# An antibody Fv against a nitrogen assimilation regulatory protein

Let's begin with a histidine. It sits on a helix of our target, the nitrogen assimilation regulatory protein from Fundidesulfovibrio, and four side chains of the starting antibody gather around it. Every structure and change in binding I describe is computed, not measured.

Here is the target: MATAASNPPTVILADRNRHIRELLAREFAREGYAVKGCGLGREAALLAAAEGDILVVDGELPDMDAGRVVSEVRRVRPGLPVAVYAHEEDEARPCLGQPMVFYVPKRDDPAGLVKAVLEALRARPTGPAG

And the starting antibody: VH: EVQLVESGGGLVQPGGSLRLSCAASGFSFSLMEIHWVRQAPGKGLEWVGWIFFYDGYTDYADSVKGRFTISADTSKNTAYLQMNSLRAEDTAVYYCARLPPRRDYWGQGTLVTVSS VL: DIQMTQSPSSLSASVGDRVTITCRASQDIDDVVAWYQQKPGKAPKLLIYSADKLKSGVPSRFSGSGSGTDFTLTISSLQPEDFATYYCQQEYEDSGTFGQGTKVEIK

The two are predicted to dock like this:
């Protein structure tokens, strides 16, 4: 049986701001996504290593930067798409050289993040034959 | 880069009102928060409240709840602190700040003096 | 609300002294604590985040420790420019509550 559009993808969402996490979780849920949220980079690394179809990680978590989170996840899941959600591209720059890592500016409407995640999941399998 | 400039401070009588402005540059209205933090003369830092620009969500310290209102005007990239029913203990330098976990951006502060 | 209780409220020290400032949270906040330095007439500046991580450019004589409810800022060898007021802040909730501050004065 085909599982494509009928299986909701799971978003691992890391942002220290609880209000932002709750707002984004509602936006993703409206689009049919399952969301697992966390406020710390070490929690994000553990969750994303074990589950989820995409990691959405804030550029500046209280305990570690996004590059370190990506590095830890890549040891176990080298092909997991990652959206680095940050106000400045420089916050994402350390990890943008890796395949399947995208910068999404926080300056944009949250709908822009949801669209970027949807596009990343539709482009599966992975990006360039990296 | 975010740059913050407060304005609107001054002398006001007890029971009066005053509106402070925090003009931001390098700032989008999306998923950004601005905090107001005050410091009474010779005293410590006191968090006053914050606004999340996208949906206008606000929260306040108990000491100002019901008297202060934070708002934003996206067309001017500006946050406001409306202070009503002012009391002598509200005398302070008021900072607006963006306080992401590993960075801090502060304005220069604006002095509010509540005195007869 | 999460309360942050700093100790001591002030201390006197000489250049070269080891200075220790403590901060206690009213609930478990993991390691999500920042430390700020403030000099008279200036806005505060971030020194330490995540309890023990130095912000870029902060001298290595500053260190932080702790998790859960008890946190410490240490200056291993006090320098003339370190006479200032220091604040802890919880970053666990967006309310961002500060401790009451510790003034470090020259003896």

Binder residues carry HC or LC, for heavy or light chain, and all others are the target's. Numbering is sequential along each chain.

Our histidine, H19, faces CDR-H2. CDR-H1 meets Y85, H87 and the loop from K106 to D108, while CDR-H3 lies along the loop holding E60 and P62. Each variant is made from the best design so far, the parent, and compared with it.

## 1. HC L31M and HC D55N

For the HC L31M, HC D55N variant, the predicted strength of binding persists. The methionine keeps leucine's contacts with Y85, H87 and K106 and adds I20 and L23, while the asparagine loses aspartate's hydrogen bond to H19. We keep the parent.

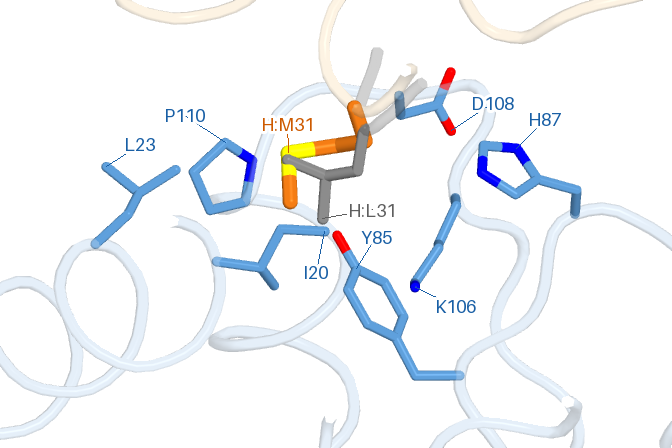
HC L31M near I20, L23, Y85 and K106, with the old side chain gray, the new one orange and target residues blue. Dashes in these pictures mark polar contacts in a single prediction; some don't hold up in repeat predictions, and the text doesn't count them.

## 2. HC P101K

HC P101K, in CDR-H3, decreases the binder's predicted affinity. Proline rests against R16, E60, L61 and P62. A long, charged lysine may fit there poorly, but this variant cannot be placed reliably, so that is a guess.

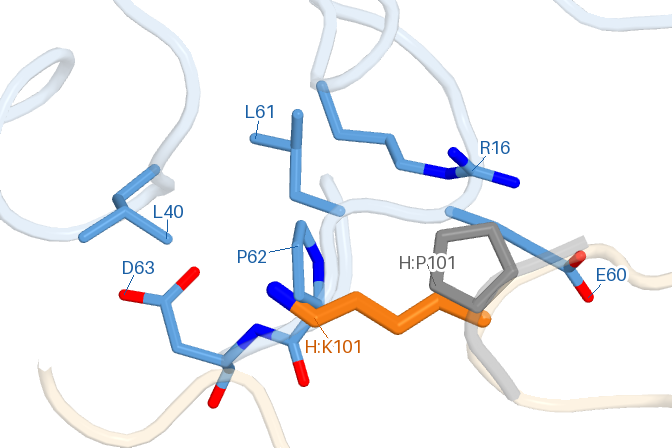
HC P101K laid onto the parent's pose, near R16, E60, L61 and P62.

## 3. HC L31M

With HC L31M alone, predicted binding is greatly improved, and we have a new parent. Like leucine, this CDR-H1 methionine touches Y85 and K106 and hydrogen-bonds to H87 through its backbone, so its contacts don't explain the gain. Perhaps the flexible, unbranched chain fits better. Looking back, we can infer that HC D55N cancels this benefit in the first variant.

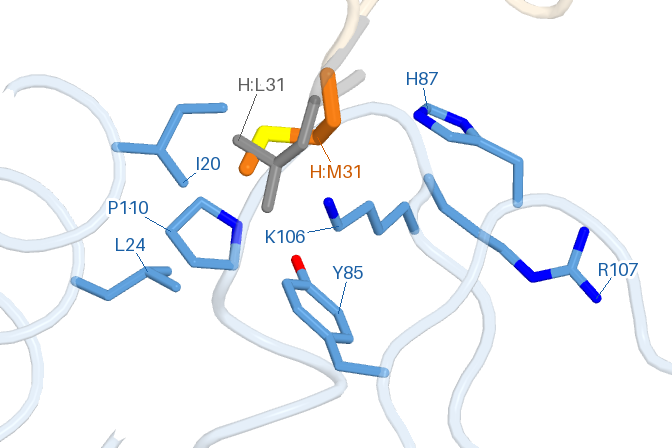
HC L31M among Y85, H87, K106 and R107.

## 4. HC P101N and LC K53S

The HC P101N, LC K53S variant is expected to bind about as well as the parent, which stays. Asparagine gives up proline's packing, while serine in CDR-L2 removes a positive charge near R68. A loss and a relief may be offsetting each other.

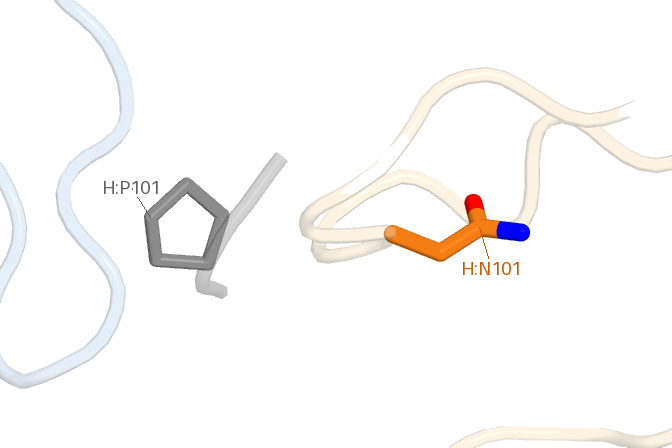
HC P101N, with the parent laid onto the new pose and no target residue near enough to draw.

## 5. LC D31G and LC E91N

The prediction for LC D31G with LC E91N: improved binding, so both go forward. Glycine in CDR-L1 gives up a salt bridge to R42. In CDR-L3, a backbone hydrogen bond to R16 fades to a glancing contact. Those losses hardly explain a gain, though LC K53 also leaves the vicinity of R68, which may ease repulsion.

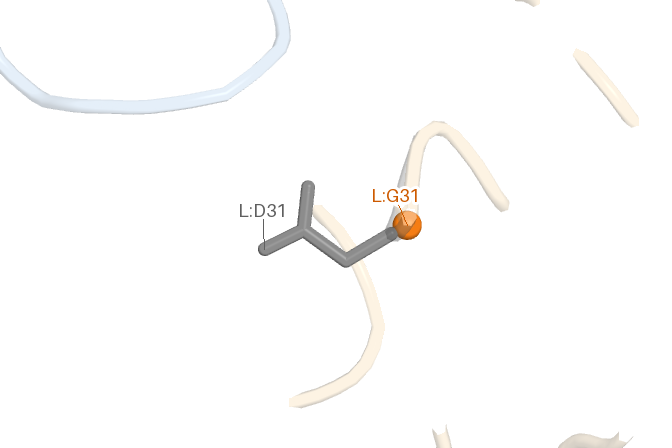
LC D31G, with the parent overlaid on the new pose and no target residue within drawing range.

## 6. HC D55P

Now look at HC D55P, which severely impairs modelled binding. The CDR-H2 aspartate hydrogen-bonds to H19 and leans on H19 and L23. Proline holds neither, and HC S30 loses its bonds to the backbone of R107 and D108. Again the bond to H19 seems valuable, though proline may also distort the loop.

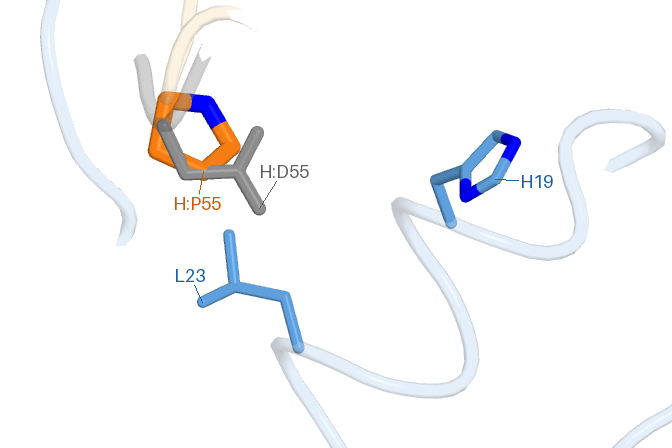
HC D55P beside H19 and L23.

## 7. HC E33D and HC P101N

For the HC E33D, HC P101N variant, computed binding strength shrinks. The shorter acid in CDR-H1 loses faint contacts with N17 and I20. The asparagine gains hydrogen bonds to R16 and the E60 backbone but lets go of L61. New hydrogen bonds need not repay the cost of shedding water, though either mutation could be responsible.

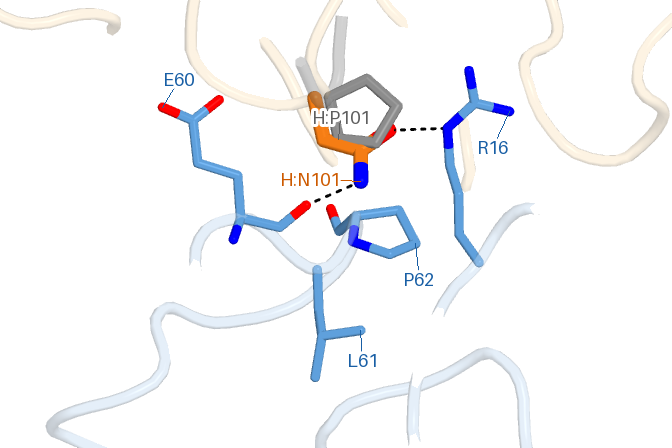
HC P101N with R16, E60, L61 and P62.

## 8. HC S30Y and LC S50N

Together, HC S30Y and LC S50N leave predicted affinity about where it is, and neither is kept. Both serines hydrogen-bond to target backbone, and both replacements trade that for packing: tyrosine against R107, D108 and D109, asparagine against P62 and D63. Overall, the exchange looks even.

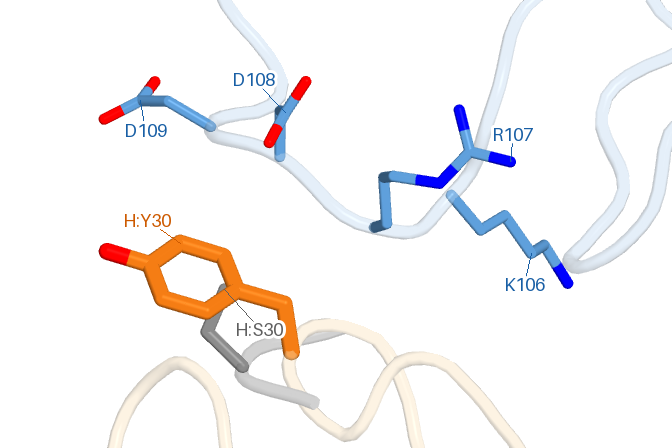
HC S30Y along K106, R107, D108 and D109.

## 9. HC R98H

Binding-wise, the HC R98H variant is predicted to be impaired. In the parent, this CDR-H3 arginine forms a salt bridge with E60. Histidine, shorter and mostly neutral, only grazes H87, and HC M31 loses its backbone bond to that residue. Reach and charge probably both matter.

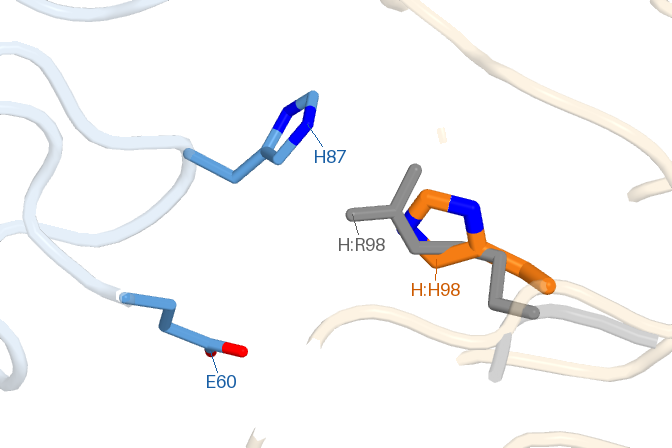
HC R98H with E60 and H87.

## 10. HC Y54R and HC R103H

The HC Y54R, HC R103H variant is expected to bind less avidly than the parent. The new CDR-H2 arginine keeps tyrosine's contacts with L23 and P110 and pairs with D109. The CDR-H3 histidine keeps a backbone bond to E60 but loses the salt bridge to D90. One new ion pair apparently doesn't cover the losses, though we can't separate the mutations.

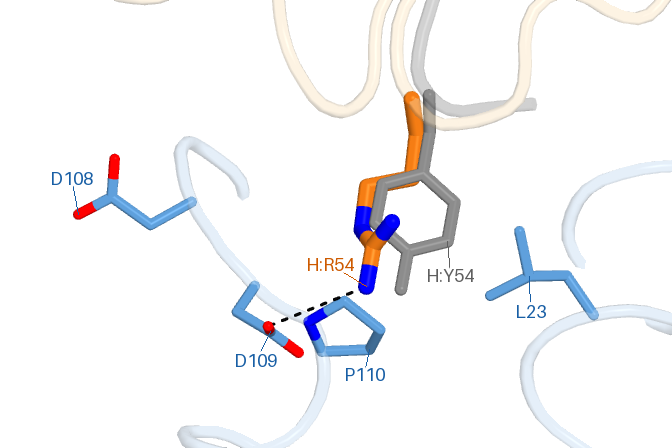
HC Y54R near L23, D109 and P110.

## 11. HC M31F and HC D55Y

The prediction for HC M31F with HC D55Y: greatly impaired binding. Phenylalanine leaves methionine's partners, Y85, H87 and D109, for I20, L24, K106, P110 and L113. Tyrosine keeps L23 but loses H19. The added hydrophobic contact seems a poor substitute for the original anchors.

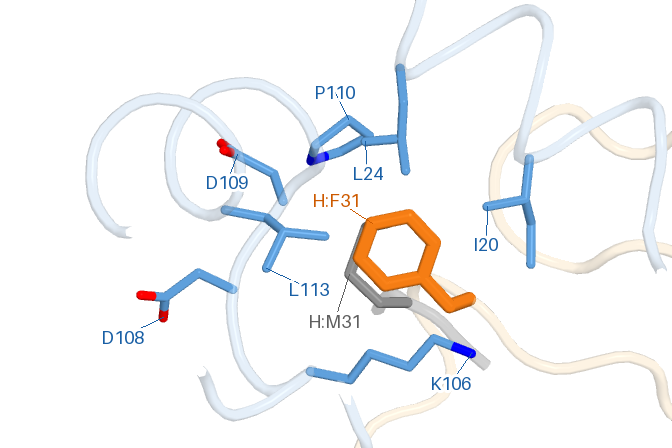
HC M31F among I20, L24, K106, P110 and L113.

## 12. HC P100R and LC V32A

Now look at HC P100R with LC V32A, which improves modelled binding and becomes the parent. The CDR-H3 proline has no lasting contact, whereas arginine lies against E60 and forms a salt bridge with D58. That may outweigh its closeness to the positive R16 and K106. Alanine in CDR-L1 touches P62 as valine does, and could share the credit.

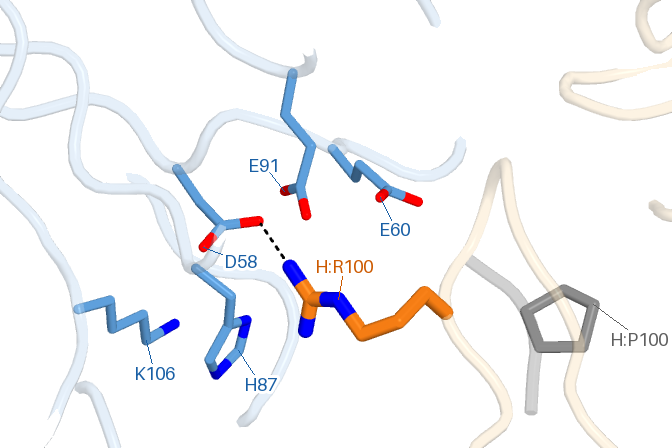
HC P100R near D58, E60 and K106.

## 13. HC F29L

For the HC F29L variant, predicted binding strength holds, and the parent stays. The CDR-H1 phenylalanine lies against H87 and R107, while the smaller leucine holds neither. Those ring contacts appear dispensable.

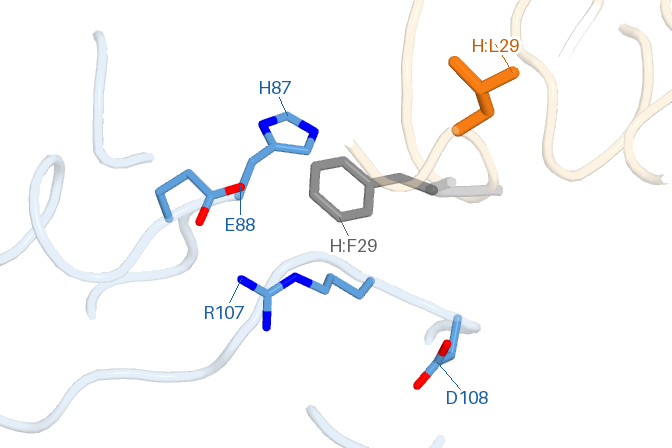
HC F29L near H87, E88, R107 and D108.

## 14. HC P101V and LC S50P

HC P101V with LC S50P decreases the binder's computed affinity. Valine merely brushes E60, where proline covers E60, L61 and P62. The new CDR-L2 proline touches P62 through D65 but lacks serine's hydroxyl for bonding to the P62 backbone. Either loss could loosen the hold on this loop.

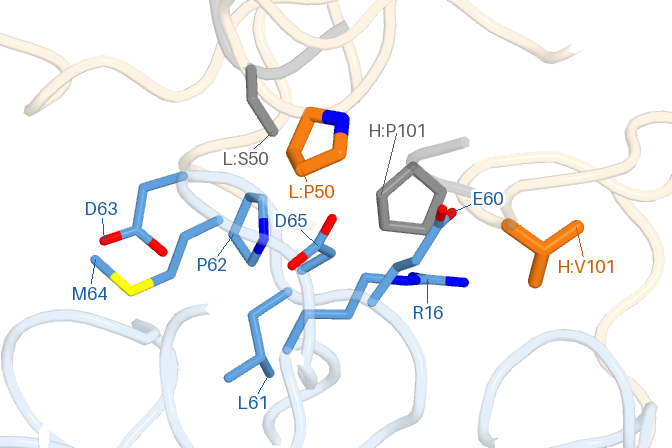
LC S50P and HC P101V beside R16 and the stretch from E60 to D65.

## 15. HC S28R and LC D94E

With HC S28R and LC D94E, predicted binding is essentially unchanged, so neither goes forward. Arginine in CDR-H1, like serine, only skims D108. The longer acid in CDR-L3 keeps N17 and swaps a salt bridge with R16 for a hydrogen bond to the R18 backbone, apparently a fair trade.

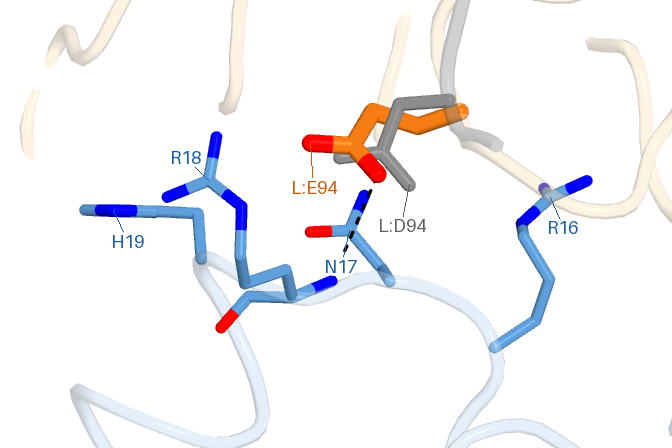
LC D94E with R16, N17, R18 and H19.

## 16. HC R100K

The HC R100K variant is expected to bind about as well as the parent, and arginine stays. Lysine still lies against E60, but pairs with E91 instead of D58 and hydrogen-bonds to H87. This acidic region seems to accept either long, positive side chain.

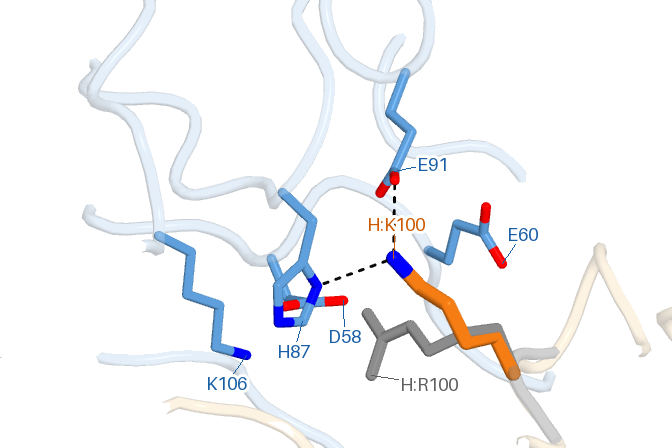
HC R100K among D58, E60, H87 and E91.

## 17. HC W50H and LC N91S

The prediction for HC W50H with LC N91S: little change in binding, so the parent stands. Histidine in CDR-H2 loses tryptophan's packing against N17 and H19. Serine keeps the backbone bond that asparagine makes to R16 in this parent, and a new one from HC L99 to R16 may compensate for the lost packing.

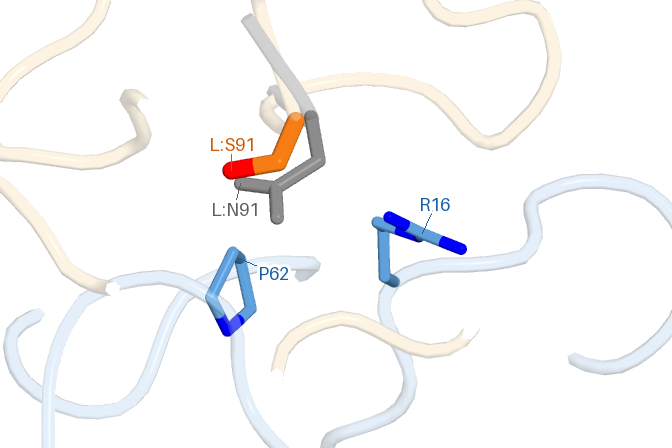
LC N91S near R16 and P62.

## What this target wants

The best design comes from variant 12 and carries HC L31M, HC P100R, LC D31G, LC V32A and LC E91N. It is predicted to bind far better than the start, with a confidently modelled interface.

Here is its sequence: VH: EVQLVESGGGLVQPGGSLRLSCAASGFSFSMMEIHWVRQAPGKGLEWVGWIFFYDGYTDYADSVKGRFTISADTSKNTAYLQMNSLRAEDTAVYYCARLRPRRDYWGQGTLVTVSS VL: DIQMTQSPSSLSASVGDRVTITCRASQDIDGAVAWYQQKPGKAPKLLIYSADKLKSGVPSRFSGSGSGTDFTLTISSLQPEDFATYYCQQNYEDSGTFGQGTKVEIK

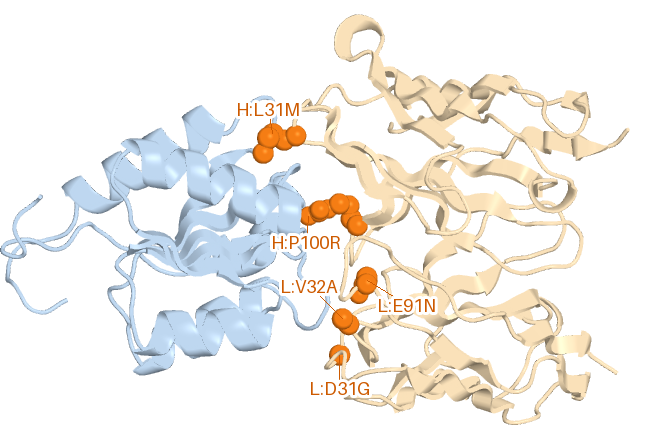
The final complex, with the target pale blue, the binder pale orange and side chains that differ from the start as orange spheres.

So what do the predictions favor? Most clearly, methionine at HC 31, against Y85 and the K106 loop. They also favor aspartate at HC 55, bonded to H19 amid aromatic neighbors.

Toward the acidic residues D58, E60 and D90, they favor long, positive side chains: arginine at HC 98, probably also at HC 103, and arginine or lysine at HC 100. Proline is the safest choice at HC 101, against E60 through P62. Small residues at LC 31 and LC 32 and a neutral one at LC 91 accompany gains, though none is tested alone.

They argue against proline at HC 55, histidine at HC 98, lysine at HC 101, and aromatic rings at HC 31 and HC 55 together. On this surface, be wary of buying extra contacts at the cost of the bond to H19 or the hold on the E60 loop.